Nanobody design against a Pseudoxanthomonas taiwanensis tautomerase family protein

Target sequence: MSRVTATVRKPKSAEFKTRLLDAVHAALVASGVPETDRFQRVLELEAADFRYDPSYPDLSSPRGEDFVLIEILWSAGRSVKVKKKLLADLMQRLEAQGLDPEQVMVCFKETTWENWAFAGGRLIHA

Starting nanobody, numbered sequentially: DVQLVESGGGLVQAGGSLRLSCAASGFTFSNDAMYWGRQAPGKGREWVSGISSALSIPAYASSVKGRFTISRDNAKNTLYLQMNNLKPEDTALYYCVKLDPKKRRGFNVLSDADYWGQGTQVTVSS

Predicted starting complex, target first:
Amino acid sequence: MSRVTATVRKPKSAEFKTRLLDAVHAALVASGVPETDRFQRVLELEAADFRYDPSYPDLSSPRGEDFVLIEILWSAGRSVKVKKKLLADLMQRLEAQGLDPEQVMVCFKETTWENWAFAGGRLIHA
Amino acid sequence: DVQLVESGGGLVQAGGSLRLSCAASGFTFSNDAMYWGRQAPGKGREWVSGISSALSIPAYASSVKGRFTISRDNAKNTLYLQMNNLKPEDTALYYCVKLDPKKRRGFNVLSDADYWGQGTQVTVSS
Repeated sequence: MSRVTATVRKPKSAEFKTRLLDAVHAALVASGVPETDRFQRVLELEAADFRYDPSYPDLSSPRGEDFVLIEILWSAGRSVKVKKKLLADLMQRLEAQGLDPEQVMVCFKETTWENWAFAGGRLIHA
Repeated sequence: DVQLVESGGGLVQAGGSLRLSCAASGFTFSNDAMYWGRQAPGKGREWVSGISSALSIPAYASSVKGRFTISRDNAKNTLYLQMNNLKPEDTALYYCVKLDPKKRRGFNVLSDADYWGQGTQVTVSS
């Protein structure tokens, strides 16, 4: 189970947002997430509302207007090796789409299976 | 010196096929993502397709998805674009593109500052 939030700086085209979200979903599916487990959103923020360091921790090129923060909330229990493989695959898919992988920050958030209610207040894994 | 030399363009009737090639030299081809761009008469440059470096993952603009296939042969330092079911709106000068890592400033992979070939003309008659 997964939920994706991509935070970007205004303005971004519909094509930019579609390319970004499609790459993330494809990487999740390749890692074993079901194709229909597709819950995504984009947050577009004004420059004043979206602060990020240009170089932390030691980027080869600075973060700019096209910086992307991707937060993936998914079920707990995945190893660091699984996360590394997902990240490598995602960076390759973004690279193929013309996105600069150095502009992309990814944060994994984990929760247990019983914390998901998809509709009607029902905990289907509790 | 980075050199990109496109070939395989020509005049073709709508519904036809062409295969473009790009001979690359002056860098380690297998280490870089590669891209096809195009420029139609009176329009700006448009990203068409990309292929990642390590995993050779392809990506396509929505206007060509399902009709065009990007591939690479790292042994021959050659990038390909197989174009099927060509339409009059595919008429353009097609370019092979490599990023300049020294000039990357963010998310814009297809900029005037990157390495572009001379282009090969594709003309699709109705």

All structures and binding effects here are model predictions, and experiments might show something different.

In round 1, the binder is given A33→K, G50→R and P58→M, and is predicted to bind far worse. In the starting design, our first incumbent, CDR1's A33 rests against target E95, while CDR2's G50 and P58 just graze A96 on the same helix. The variant has no reliable pose. Three larger side chains may crowd this helix, though none can be blamed individually.

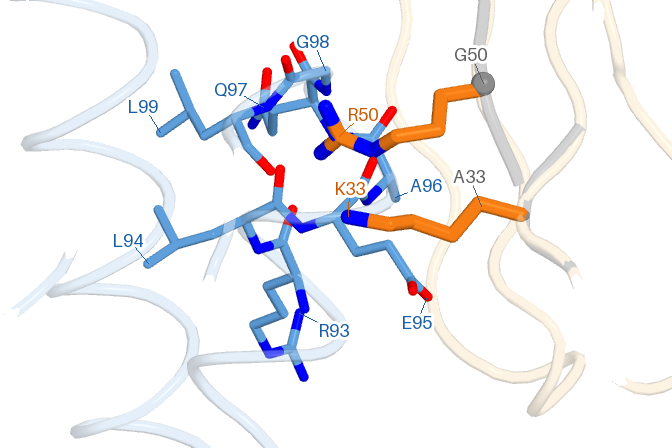
G50→R and A33→K overlaid on the earlier pose near target E95, A96 and Q97, with old side chains gray, new ones orange and target residues blue. The close-ups each come from a single predicted structure, whose polar contacts are dashed; only those that persist from model to model count as bonds in the text.

Round 2 sets Y35→P, G50→Y and S52→R against the incumbent, and the variant is predicted to bind much more weakly. Binder Y35 normally hydrogen-bonds to the target's E95 backbone and lies against G98, while S52 hydrogen-bonds to Q92 and touches A96. Again no dependable pose emerges. Proline cannot supply tyrosine's hydroxyl, and the other two mutations add bulk where space may be short.

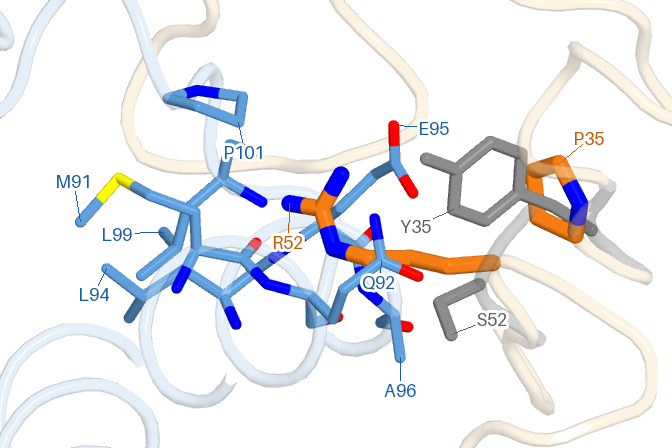
S52→R and Y35→P overlaid on the earlier pose near target Q92, E95 and A96.

In round 3, the combination of Y35→W, G106→R and F107→S is predicted to be detrimental. Binder W35 keeps the contact with target G98 but bonds to the backbone of A96 instead of E95. In CDR3, R106 gains a salt bridge to target E65 and a backbone bond to D66. S107 still touches target F16, but loses phenylalanine's contact with L99 and its bond to D66. The new salt bridge apparently cannot offset the other changes.

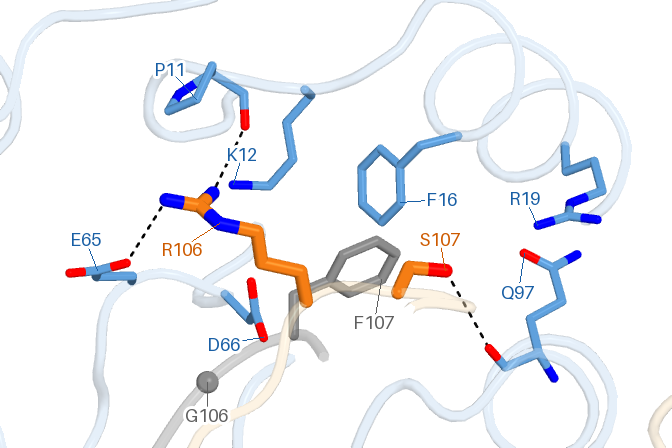
F107→S and G106→R near target F16, E65 and D66, with the old binder overlaid on the new pose.

Round 4's G50→K variant is computed to be a far weaker binder than the incumbent. This mutation alone leaves no convincing pose. Although the glycine hardly touches target A96, I infer that its lack of a side chain lets the helix sit close.

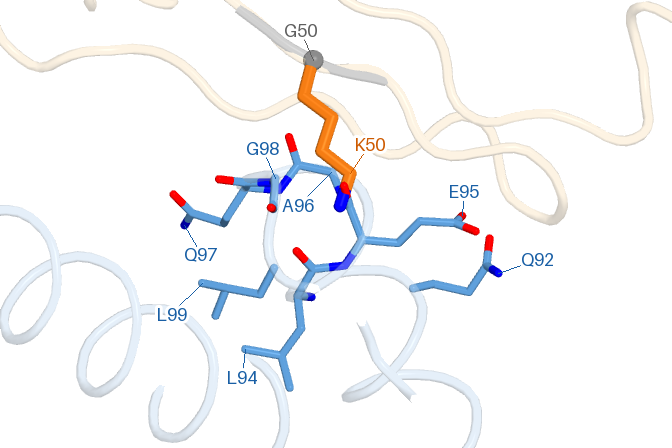
G50→K overlaid on the earlier pose near target E95, A96 and Q97.

When round 5 introduces L99→V and F107→Y into CDR3, the modelled complex is tighter, and this becomes the incumbent. Binder position 99 makes no persistent contact either way. Y107 keeps an aromatic ring against target F16 and reaches K12, giving up the contacts with target L99 and D66. Tyrosine may suit this partly polar spot, but the exchange does not clearly explain the gain.

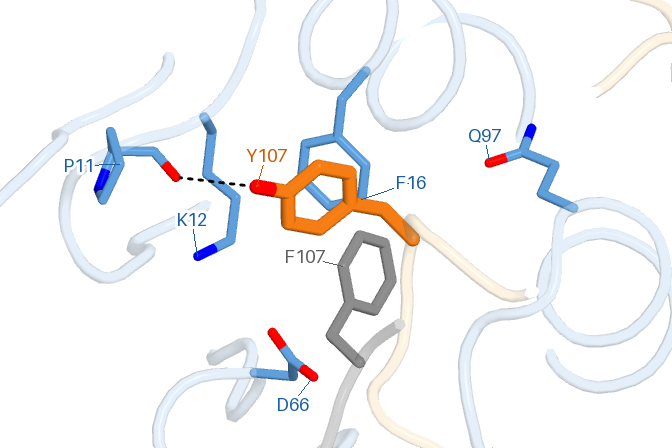
F107→Y near target K12, F16 and D66, with the old binder overlaid on the new pose.

Judged against the incumbent, round 6's G50→S, L55→R and I57→V confer greatly diminished predicted binding. Binder L55 lies against target Q92 and bonds to it through its backbone, while I57 covers Q92 and R93. The variant cannot be placed with confidence. Altering this hydrophobic cover could hurt, as could even a small side chain at binder position 50.

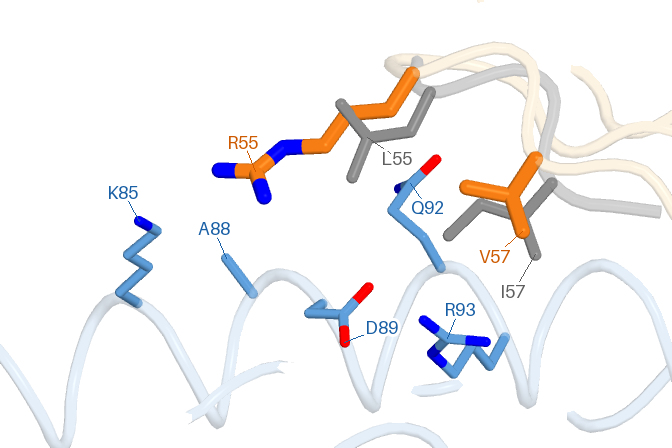
I57→V and L55→R near target D89, Q92 and R93.

Given L55→G, R104→S and Y107→F in round 7, the binder is expected to bind far worse. Binder G55 loses hold of target Q92, and A54's bond to Q92 and S52's contact with A96 also go, although S56 picks up Q92. Binder R104 had bonded to the target's E95 backbone and touched D100, whereas serine merely skims P62, G64 and Q103. F107 leaves target K12 for F16, L20 and Q97 through L99. That extra packing brings no rescue, perhaps because CDR2's grip has loosened.

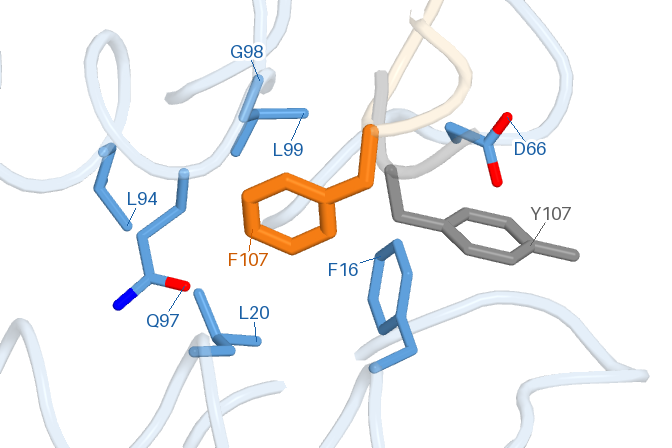
Y107→F near target F16, L20, Q97 and L99.

Round 8 compares N31→D, V99→R and N108→L with the incumbent: the variant is predicted to bind tighter and takes its place. None of the old residues holds a steady contact, and neither does D31. Binder R99, however, hydrogen-bonds to the target's G98 backbone, and V109 gains a backbone-to-backbone bond there. Binder L108 settles against target F16 and L99, with a backbone bond to D66. Leucine suits that hydrophobic pair and arginine can reach an exposed carbonyl, so either or both may contribute.

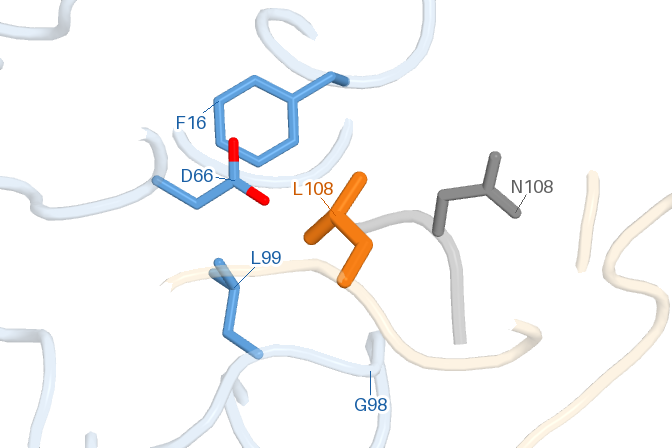
N108→L near target F16, D66, G98 and L99.

In round 9, Y35→L, R99→S and G106→P are together predicted to be severely detrimental. In the incumbent, binder Y35 and R99 bond to the target backbone at E95 and G98, and G106 pairs its backbone with E65 and D66. No trustworthy pose remains. All three attachments are plausibly at risk, since leucine has no hydroxyl, serine is short and proline lacks an amide hydrogen.

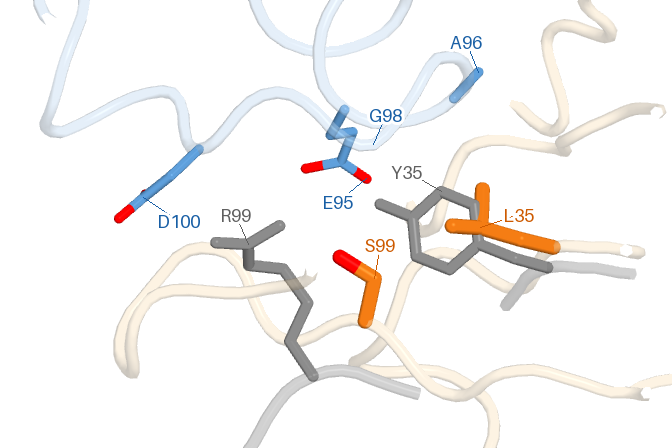
Y35→L and R99→S near target E95, G98 and D100.

Round 10's variant, with I57→L, R99→T and L108→A, is modelled as a weaker binder. Binder L57 retains target R93 and adds Q92, but T99 and A108 make no lasting contact, and V109's backbone bond to target G98 disappears. The shorter side chains undo the contacts gained in round 8, which probably accounts for the decline.

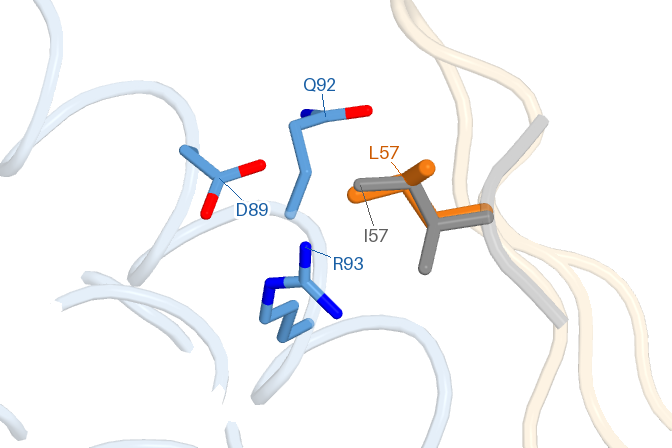
I57→L near target D89, Q92 and R93.

When round 11 introduces G50→A and Y107→S, the computed complex is much weaker. Binder G50 had lightly touched target A96, and Y107's backbone had bonded to D66; now the pose is uncertain. Serine could in principle keep that bond, and a variant carrying it kept a pose in round 3. I therefore suspect even a methyl is too much at binder position 50, although the lost ring may also matter.

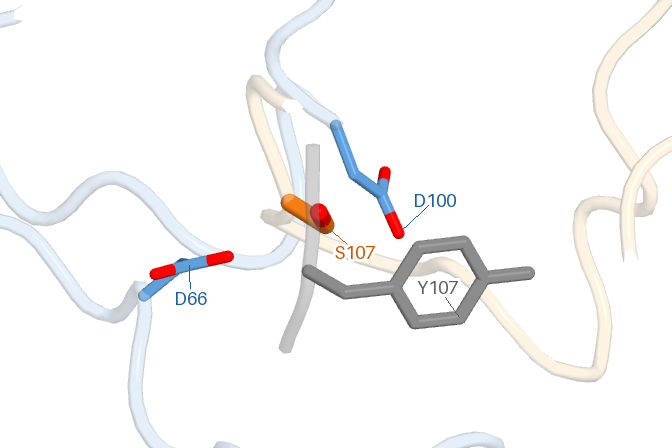
Y107→S overlaid on the earlier pose near target D66 and D100.

Against the incumbent, round 12's I51→G, S52→M and L55→D confer sharply diminished predicted binding, with no credible pose. Binder I51 only brushes target A96, but S52 and L55 both pack against and bond to Q92. Methionine removes a hydroxyl, aspartate replaces hydrophobic surface with charge, and glycine may loosen CDR2. Their effects cannot be separated.

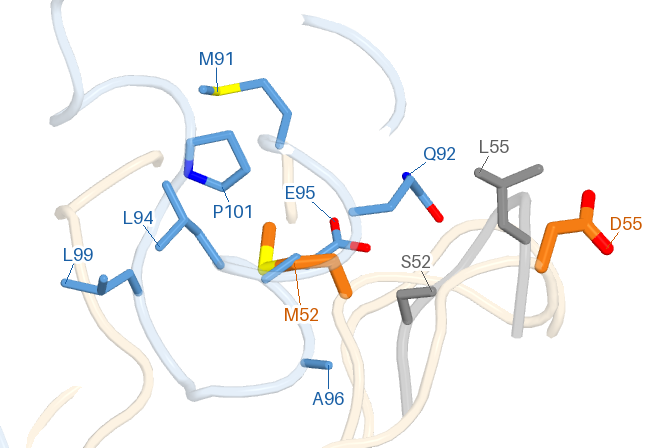
S52→M and L55→D overlaid on the earlier pose near target Q92, E95 and A96.

With A54→Q and A59→W in round 13, the binder is predicted to bind worse. Binder Q54 keeps its backbone bond to target Q92 and adds packing, while W59 reaches beyond A96 and Q97 to R19. Meanwhile, framework W47 loses target R19, and binder L108 loses target F16 and L99. The added bulk seems to displace more useful contacts than it makes.

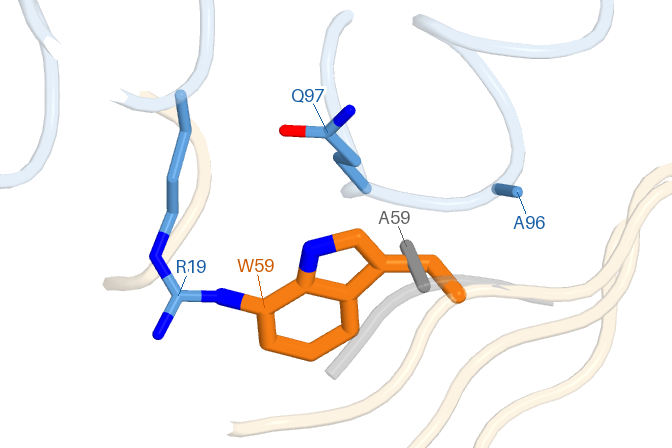
A59→W near target R19, A96 and Q97.

Round 14 tests R104→S alone: the variant is predicted to bind tighter and becomes the incumbent. By now this CDR3 arginine only grazes target P62, and serine makes no regular contact, so the contacts do not explain the gain. Shedding a long, underused side chain may help the loop settle. The same mutation was in round 7, where its companions or the earlier CDR3 sequence presumably made the difference.

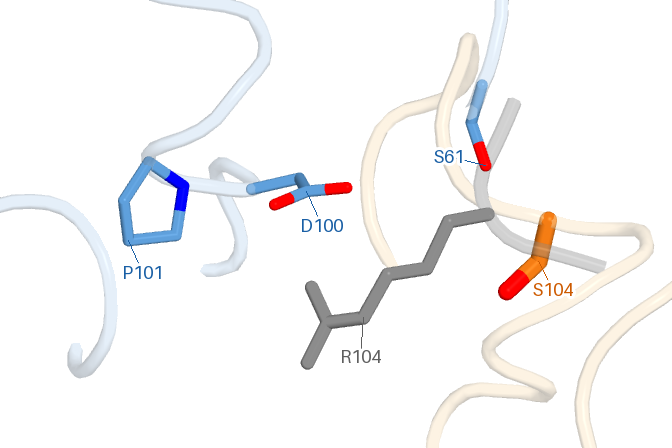
R104→S near target S61, D100 and P101.

In round 15, Y35→V is predicted to be strongly detrimental. Valine makes neither tyrosine's bond to the target's E95 backbone nor its contact with G98. Binder S52 also loses its packing on target E95, and binder S62 and R105 lose backbone bonds to E15 and Q103. Binder Y107 gains target F16, and L108 gains R19 and Q97. Such widespread change from one mutation suggests that Y35 sets the position of the whole interface.

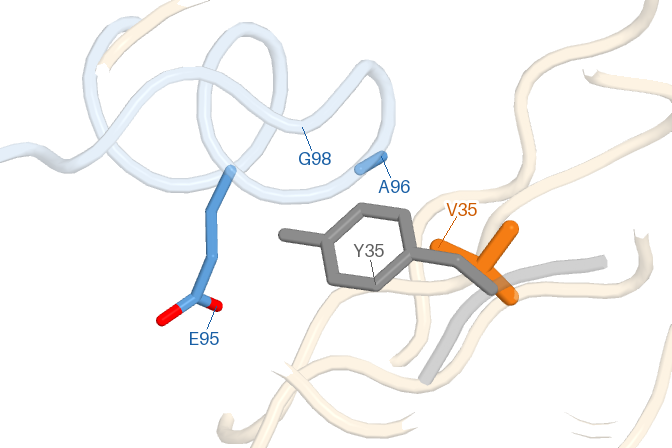
Y35→V near target E95, A96 and G98.

Round 16's variant, with S52→R and L108→I, is expected to be a far weaker binder, and has no well-defined pose. Binder S52 fits against target Q92, E95 and A96, while L108 contacts F16, D66 and L99. Arginine in that snug site is my main suspect, though isoleucine's different branching could contribute.

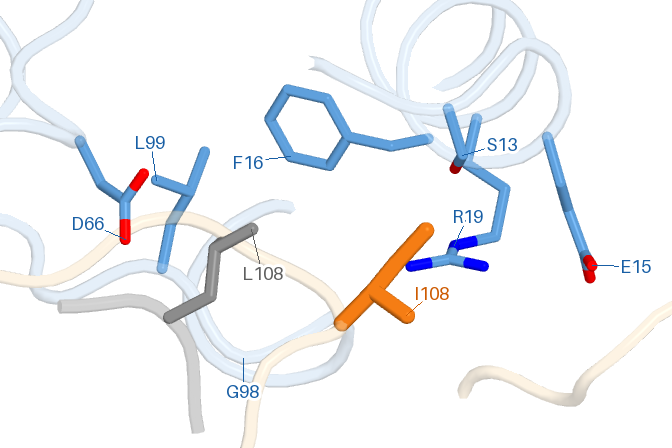
L108→I overlaid on the earlier pose near target F16, D66 and L99.

The best design is the round 14 incumbent, carrying N31→D, L99→R, R104→S, F107→Y and N108→L. Its interface is confidently modelled, and its predicted binding is far better than the starting design's.

Final sequence: DVQLVESGGGLVQAGGSLRLSCAASGFTFSDDAMYWGRQAPGKGREWVSGISSALSIPAYASSVKGRFTISRDNAKNTLYLQMNNLKPEDTALYYCVKRDPKKSRGYLVLSDADYWGQGTQVTVSS

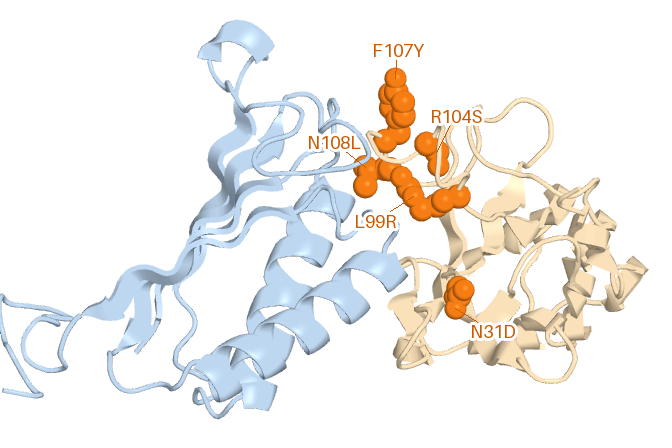
The final complex, with the target pale blue, the binder pale orange and side chains that differ from the start as orange spheres.

The predictions favor a close fit to the target helix from Q92 to Q97. On the binder, that means tyrosine at 35 to bond to the target's E95 backbone, glycine at 50, and small residues at 33 and 59. Serines at 52 and 53 bond to target Q92 and E95, while hydrophobic L55 and I57 cover Q92 and R93, and W47 meets R19 and Q97. Of these preferences, only those at 35 and 50 rest on single mutations.

In CDR3, the predictions favor arginine at 99 to reach the target's G98 backbone, which binder V109 also holds, and leucine at 108 against target F16 and L99. Binder G106 pairs with the target backbone at E65 and D66, Y107 lies against E65, and R105 forms a salt bridge with D100, while serine is preferred to arginine at 104. The changes to avoid are a side chain at binder position 50, bulk at 52 or 59, replacing Y35, and trimming L55, R99 or L108. New contacts count for little in these models when existing ones are lost to make them.